The starting design is an 81-residue minibinder that lays two helices and a loop across a largely helical face of its target, L-fucose mutarotase from Cytophagales.

Target sequence: MQAFLLICDLKDEPEAIQAYVECHKTVAPEILESIRVAGVIRMSIYRWRNRLSMILEAEDDFSFEKKAKLDNANPKVQEWEAFLGQFKTNLPGTPANWRWALCEKIFEFKV

Starting binder: NYLSSLGEFFFIKDQMLLIAKIMLRMAVREVRKSPKKVARAKALAEKYRKLIEAAKDEKEADVYLIEFFYRLRALVDSKKD

In silico complex, binder last:
Amino acid sequence: MQAFLLICDLKDEPEAIQAYVECHKTVAPEILESIRVAGVIRMSIYRWRNRLSMILEAEDDFSFEKKAKLDNANPKVQEWEAFLGQFKTNLPGTPANWRWALCEKIFEFKV
Amino acid sequence: NYLSSLGEFFFIKDQMLLIAKIMLRMAVREVRKSPKKVARAKALAEKYRKLIEAAKDEKEADVYLIEFFYRLRALVDSKKD
């Protein structure tokens, strides 16, 4: 099993934040299925101010490249991502690209 | 109806109305320097609010919200005032 942390920024506006959170109160079955088909076991999204953090747990053969290929071929996923995109902004210092950025793990404690 | 969806929907009607209201406020703020675009955005939002409220089921209402999204984005991104 693999674990990943990703970040994304929402527009720093109360309404954009409210709308994004509202959109995730219920998520369409087709979107949930697209996540399962990609090999994702668990996906959690946390928010602090306008910053989102996603914890993604996936099967050993999961890759972001494989998920991207599946998503690009799925019109419902493309509509969903386009719709959510209106509430997002690019991360500071990055190109105008509002997609989720993968974080580097710099420490881990186990016991 | 002019429908581009495969019959699946993302939201329930109460969510759609709240989100549509937020989308309008964001669009108005974005185009605030153009009174014409502000007026057009408000008119577009009122049209789709009525369509969503009058929709016969959640599936039809969801299609209207998605149509509103694309048309509102086109209005905001237009070079015309």
């Amino acid at each position: 099993m693999q674990a990943f942390l990703l970040i994304c920024d929402l527009k720093d506006e109360p309404e954009a934040i409210q709308a994004y959170v509202e959109c995730h109160k219920t998520v369409a079955p087709e979107i949930l299925e697209s996540i399962r088909v990609a090999g994702v076991i668990r996906m959690s999204i946390y928010r602090w101010r306008n910053r989102l953090s996603m914890i993604l747990e996936a099967e050993d053969d999961f890759s972001f490249e494989k998920k991207a290929k599946l998503d690009n071929a799925n019109p419902k996923v493309q509509e969903w991502e386009a719709f959510l995109g209106q509430f997002k902004t690019n991360l500071p210092g990055t190109p105008a690209n509002w997609r989720w950025a993968l974080c580097e793990k710099i420490f881990e404690f186990k016991v | 109806n002019y429908l581009s969806s495969l019959g699946e929907f993302f939201f329930i009607k109460d969510q759609m109305l709240l989100i549509a209201k937020i989308m309008l406020r964001m669009a108005v703020r974005e185009v605030r320097k153009s009174p014409k675009k502000v007026a057009r955005a408000k008119a577009l939002a009122e049209k789709y609010r009525k369509l969503i409220e009058a929709a016969k089921d959640e599936k039809e209402a969801d299609v209207y919200l998605i149509e509103f999204f694309y048309r509102l984005r086109a209005l905001v991104d237009s070079k015309k005032d």

The structures and the changes in binding described here are all predictions, and none has been measured. Target residues are marked as such; all others are the binder's.

On binder helix 1, I19, I22, M23 and M26 cover a patch that includes target A16, A19, F83 and F87, while R25 and R29 pair with glutamates at its edge. Helix 3 gathers L65, I66 and F69 around target F83, and the N-terminal loop sets F10 and F11 against target W80. This design is the initial running best.

Variant 1 makes the swaps I22→L, Y64→F and I66→M. I22 lies against target E15, Q18 and A19, I66 meets target F83, and Y64 has no stable partner. The variant ranks far higher and becomes the running best. L22 keeps the same neighbours, M66 adds target E79, and M26 gains target E15. Side chains without isoleucine's branch near the backbone may settle more easily here, though no single swap can be credited.

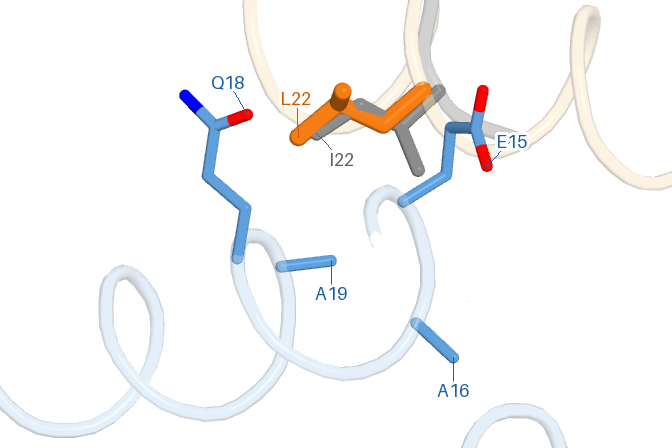
I22→L beside target E15, A16, Q18 and A19, with the old side chain gray, the new one orange and target residues blue. These views use one predicted model apiece and draw its polar contacts as dashes; the discussion ignores those that don't recur across predictions.

Variant 2 pairs F10→E with M26→W. In the running best, F10 has no lasting contact, while M26 nestles among target E15, A16 and F87. By the model, the variant is far less likely to bind. It cannot be placed reliably, perhaps because tryptophan is too bulky for methionine's niche, although the new charge may contribute.

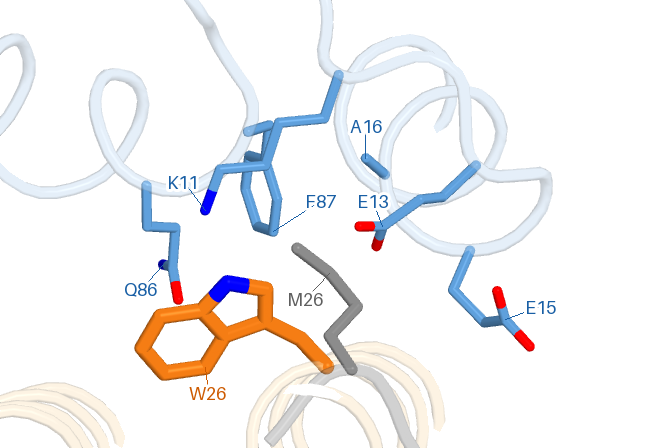
M26→W overlaid on the earlier pose, near target E15, A16 and F87.

Variant 3 carries M23→L and Y70→R. M23 rests against target F83, Q86 and F87, and Y70 grazes target E79 and A82. The pair ranks much worse. L23 keeps its partners and R70 forms a salt bridge with target E79, but L65 loses target F83. A new charge pair may be poor compensation for disturbed hydrophobic packing.

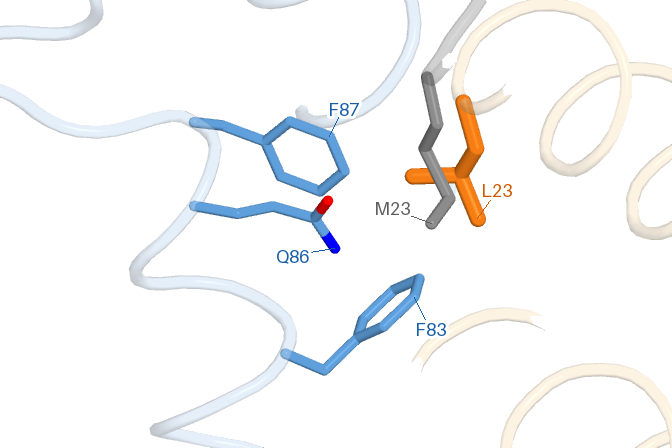
M23→L with target F83, Q86 and F87.

Variant 4 tries F11→D, at a position currently without a firm contact, and M26→K, beside target E15, A16 and F87. This is predicted to be highly damaging, and no convincing complex emerges. Despite the acidic residues nearby, lysine probably pays a price for bringing charge into a partly nonpolar niche. Removing the loop's aromatic ring could also matter.

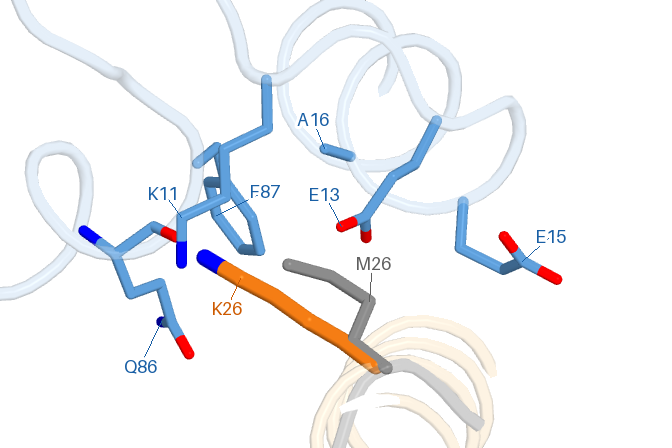
M26→K overlaid on the earlier pose, near target E13, E15, A16 and F87.

Variant 5 combines Q15→S and R29→Y. Q15 brushes target E22, K25 and T26, while R29 forms salt bridges with target E13 and E15. The design ranks far lower, and its placement is uncertain. Tyrosine cannot supply arginine's positive charge, so losing those bridges is the likelier cause.

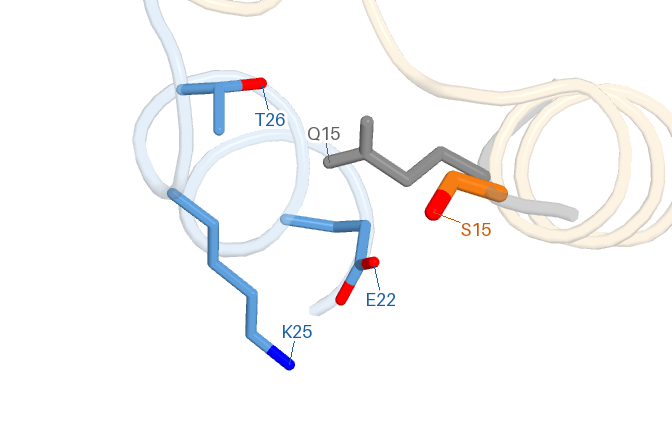
Q15→S overlaid on the earlier pose, near target E22, K25 and T26.

Variant 6 brings together F10→L, Q15→D, R29→K and F69→I. F10 and Q15 make little contact, R29 holds the two target glutamates, and F69 lies against target A82, F83 and Q86. The set is expected to reduce affinity sharply, and no dependable pose remains. Isoleucine may cover less surface than phenylalanine, and aspartate may repel target E22, but the effects cannot be separated.

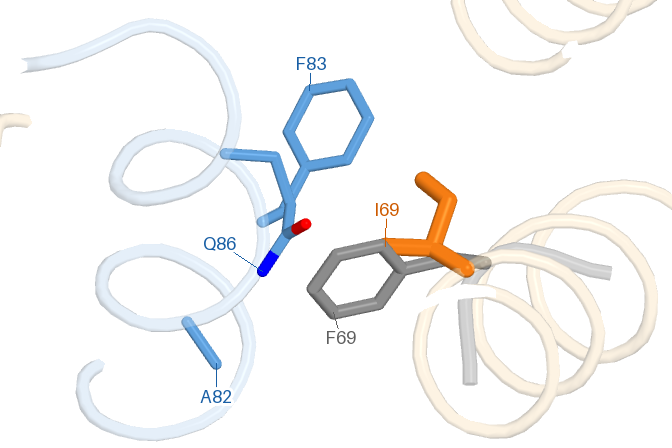
F69→I with target A82, F83 and Q86.

Variant 7 joins S4→H to M26→W. S4 has no settled partner, whereas M26 touches target E15, A16 and F87. The result ranks far worse, with no clear binding arrangement. Tryptophan has now fared poorly with two different companions, which strengthens the inference that position 26 has limited room.

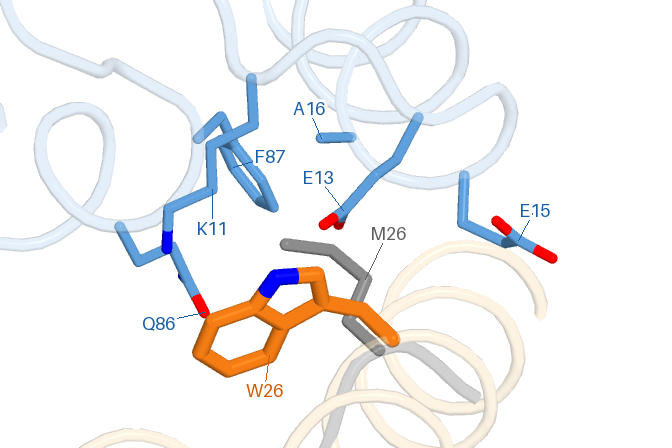
M26→W among target E15, A16, Q86 and F87.

Variant 8 contains E8→N, F10→Y, L22→V and F69→L. The two loop residues lack stable contacts; L22 meets target E15, Q18 and A19, and F69 meets target A82, F83 and Q86. The model finds binding much less likely and offers no reliable pose. Shrinking a contact residue on each helix plausibly loosens the fit.

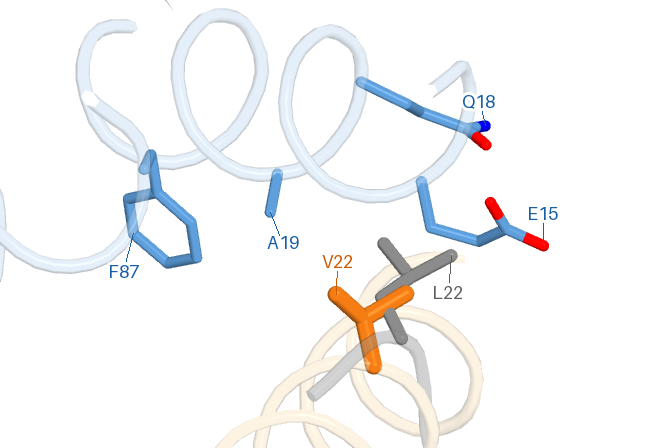
L22→V with target E15, Q18, A19 and F87.

Variant 9 introduces G7→E, L22→R, R29→N and M66→Y. G7 has no regular contact, L22 sits by target A19, R29 bridges target E13 and E15, and M66 touches target E79 and F83. It ranks far lower and cannot be positioned with confidence. Lost salt bridges and crowding by two larger side chains are both reasonable explanations.

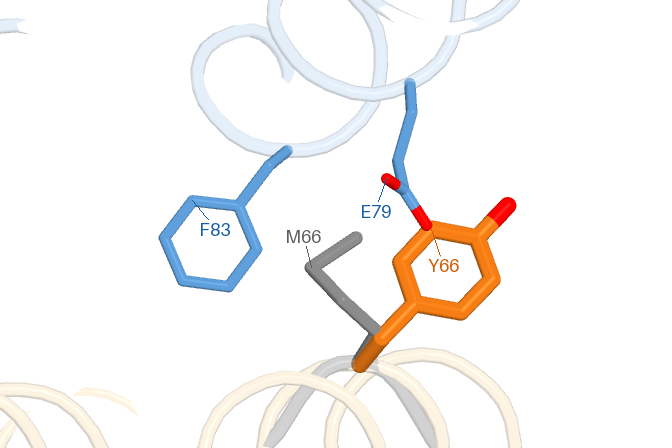
M66→Y overlaid on the earlier pose, near target E79 and F83.

Variant 10 makes I19→L and R25→K. I19 contacts target E22, C23 and F83, and R25 now simply leans against target E15. The swaps are predicted to be advantageous, and both enter the running best. L19 adds target A19 to its neighbours, K25 stays against target E15, and E8 gains a backbone hydrogen bond to target K76. Leucine's shape may fill this site better, though the lysine could share the credit.

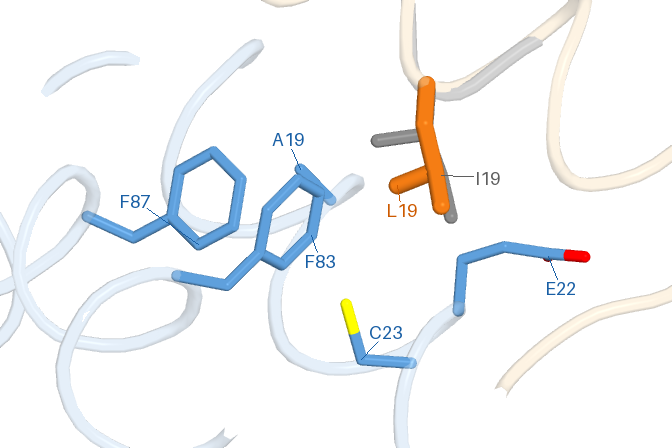
I19→L with target A19, E22, C23, F83 and F87.

Variant 11 couples D14→P with F64→Y, which restores the starting tyrosine. Neither old residue has a consistent target contact. The design ranks higher and becomes the running best. The new residues have no such contact either, so contacts do not explain the gain. Proline near the start of helix 1 might help set the backbone's shape.

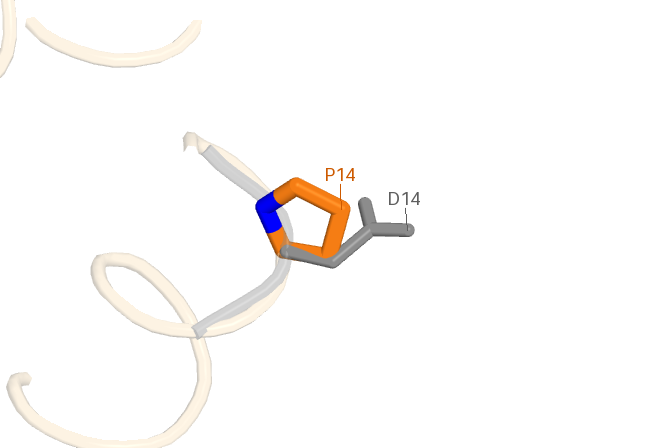
D14→P, with no target residue close enough to be drawn.

Variant 12 alters the loop with Y2→Q, L3→F, L6→A and F9→N. Only F9 reaches the target, skimming its A28 and K76. The swaps are predicted to be tolerated, ranking about the same, and are not carried forward. N9 makes the same light contacts, suggesting that these side chains contribute little.

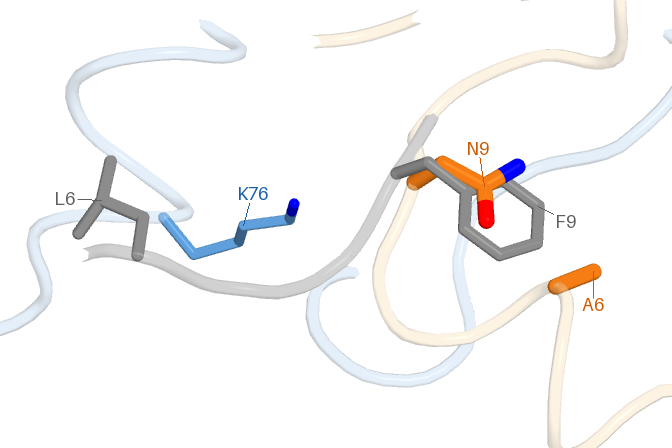
L6→A and F9→N near target K76, with the old binder overlaid on the new pose.

Variant 13 tests F9→D and F11→Y. F9 skims target A28 and K76, while F11, in the current running best, is seated against target C23, W80 and F83. The variant ranks much lower. Neither new residue holds a contact, and neighbouring F10 loses target I31, K76 and E79. The added hydroxyl may suit the nonpolar site poorly and dislodge the loop.

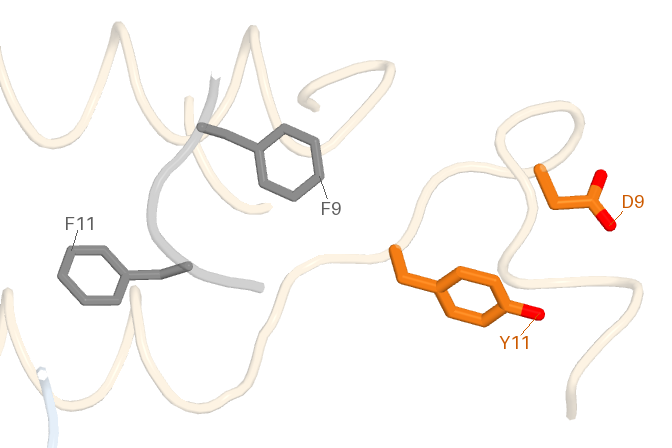
F11→Y and F9→D, with the old binder overlaid on the new pose and no target residue close enough to be drawn.

Variant 14 has L3→E, E8→D and L22→F. L3 lacks a stable partner, E8 lies against target E30 and bonds through the backbone to target K76, and L22 meets target E15, Q18 and A19. A large loss of affinity is expected, and the pose is unresolved. Phenylalanine may be too large at position 22, though the loop swaps cannot be excluded.

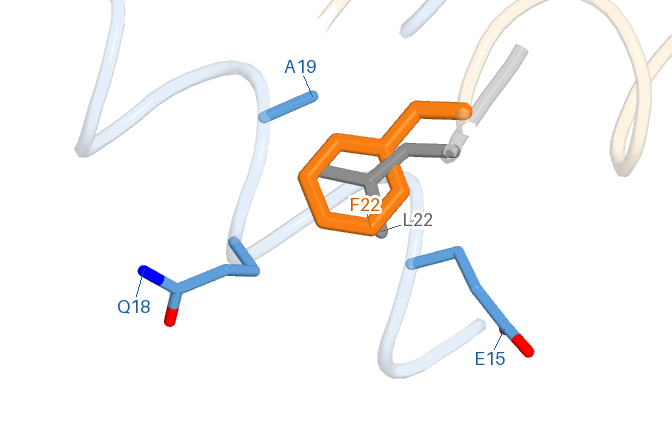
L22→F with target E15, Q18 and A19.

Variant 15 pairs L3→Y with F11→Y. L3 has no lasting contact, and F11 sits against target C23, W80 and F83. Binding is far less likely, by the model. Y11 only grazes target C23, T26 and W80, and F10 again loses target I31, K76 and E79. The same disruption in both Y11 variants points to the hydroxyl, which is costly to bury without a hydrogen-bond partner.

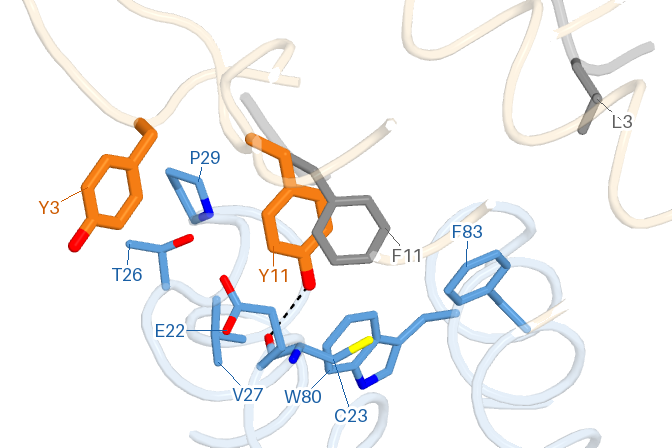
F11→Y and L3→Y, with target residues including C23, T26, W80 and F83.

Variant 16 makes L6→D, F9→M, L19→M and R29→E. L6 and F9 have little contact, L19 touches target A19, E22, C23 and F83, and R29 pairs with target E13 and E15. The combination is predicted to be severely damaging and yields no trustworthy pose. Charge reversal is the leading suspect, since E29 would face two target glutamates.

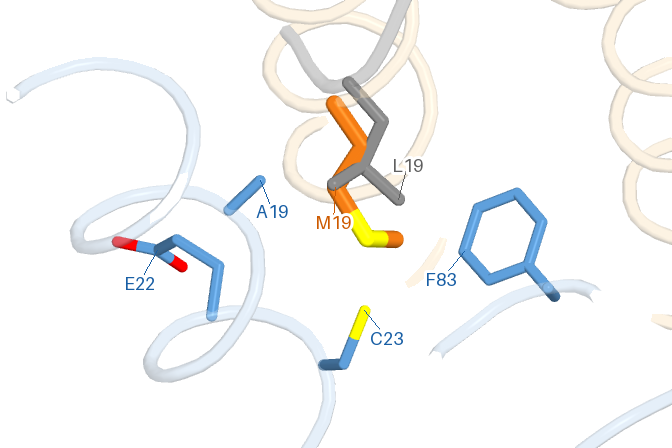
L19→M with target A19, E22, C23 and F83.

Variant 17 combines E8→S, F9→P, M16→Q and E58→D. E8 has its backbone bond to target K76 and lies near the like-charged target E30. F9 brushes target A28 and K76, while M16 and E58 have no firm contacts. The variant ranks better and becomes the running best. S8 keeps the bond to target K76 and forms side-chain and backbone hydrogen bonds with target E30, while P9 retains the light contacts. S4 and L6 gain backbone hydrogen bonds to target E79 and K76, respectively. Relieving repulsion and stiffening the loop may together help it settle, though no swap is isolated.

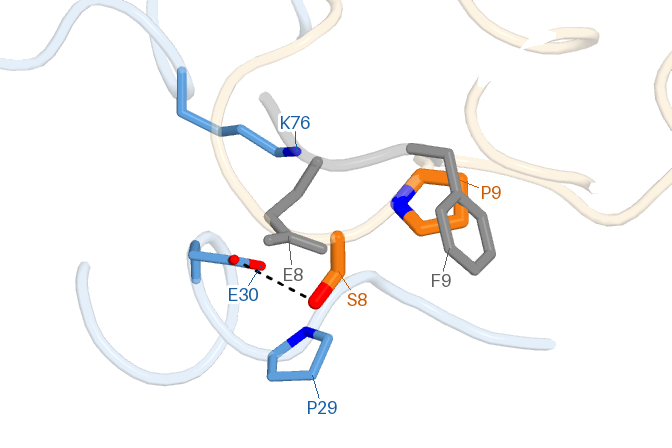
E8→S and F9→P with target P29, E30 and K76.

Variant 17 is the best design overall, ranking far above the start with a confidently predicted interface. It carries E8→S, F9→P, D14→P, M16→Q, I19→L, I22→L, R25→K, E58→D and I66→M.

Final binder: NYLSSLGSPFFIKPQQLLLAKLMLKMAVREVRKSPKKVARAKALAEKYRKLIEAAKDDKEADVYLMEFFYRLRALVDSKKD

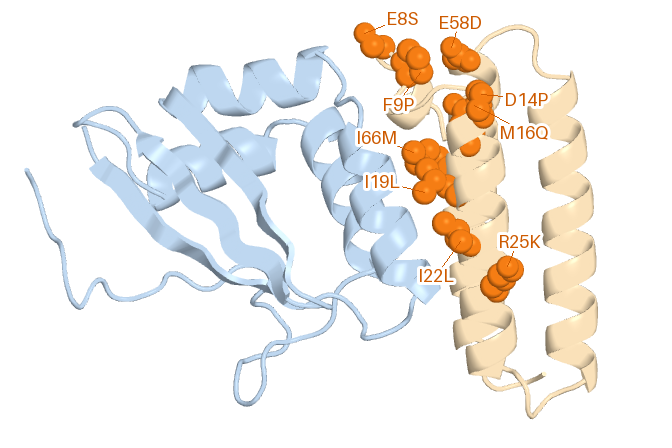
The whole final complex, with the target pale blue, the binder pale orange and side chains that differ from the start as orange spheres.

The predictions favor a closely fitted hydrophobic centre: leucines at 19 and 22 over target A19, methionines at 23 and 26 against target F87, and L65, M66 and F69 around target F83. At one edge they favor arginine at 29, facing target E13 and E15. At the other they favor phenylalanines at 10 and 11 against target W80, with a small, neutral hydrogen-bonding residue at 8 beside target E30. Positions 2, 3, 6 and 9 appear more forgiving.

Because the swaps come in groups, the cautions are inferences. The best supported are to avoid tyrosine at 11, tryptophan at 26 and replacement of R29. The predictions also lean against charge in the hydrophobic centre, side chains smaller or larger than leucine at 22, and giving up the aromatic ring at 69.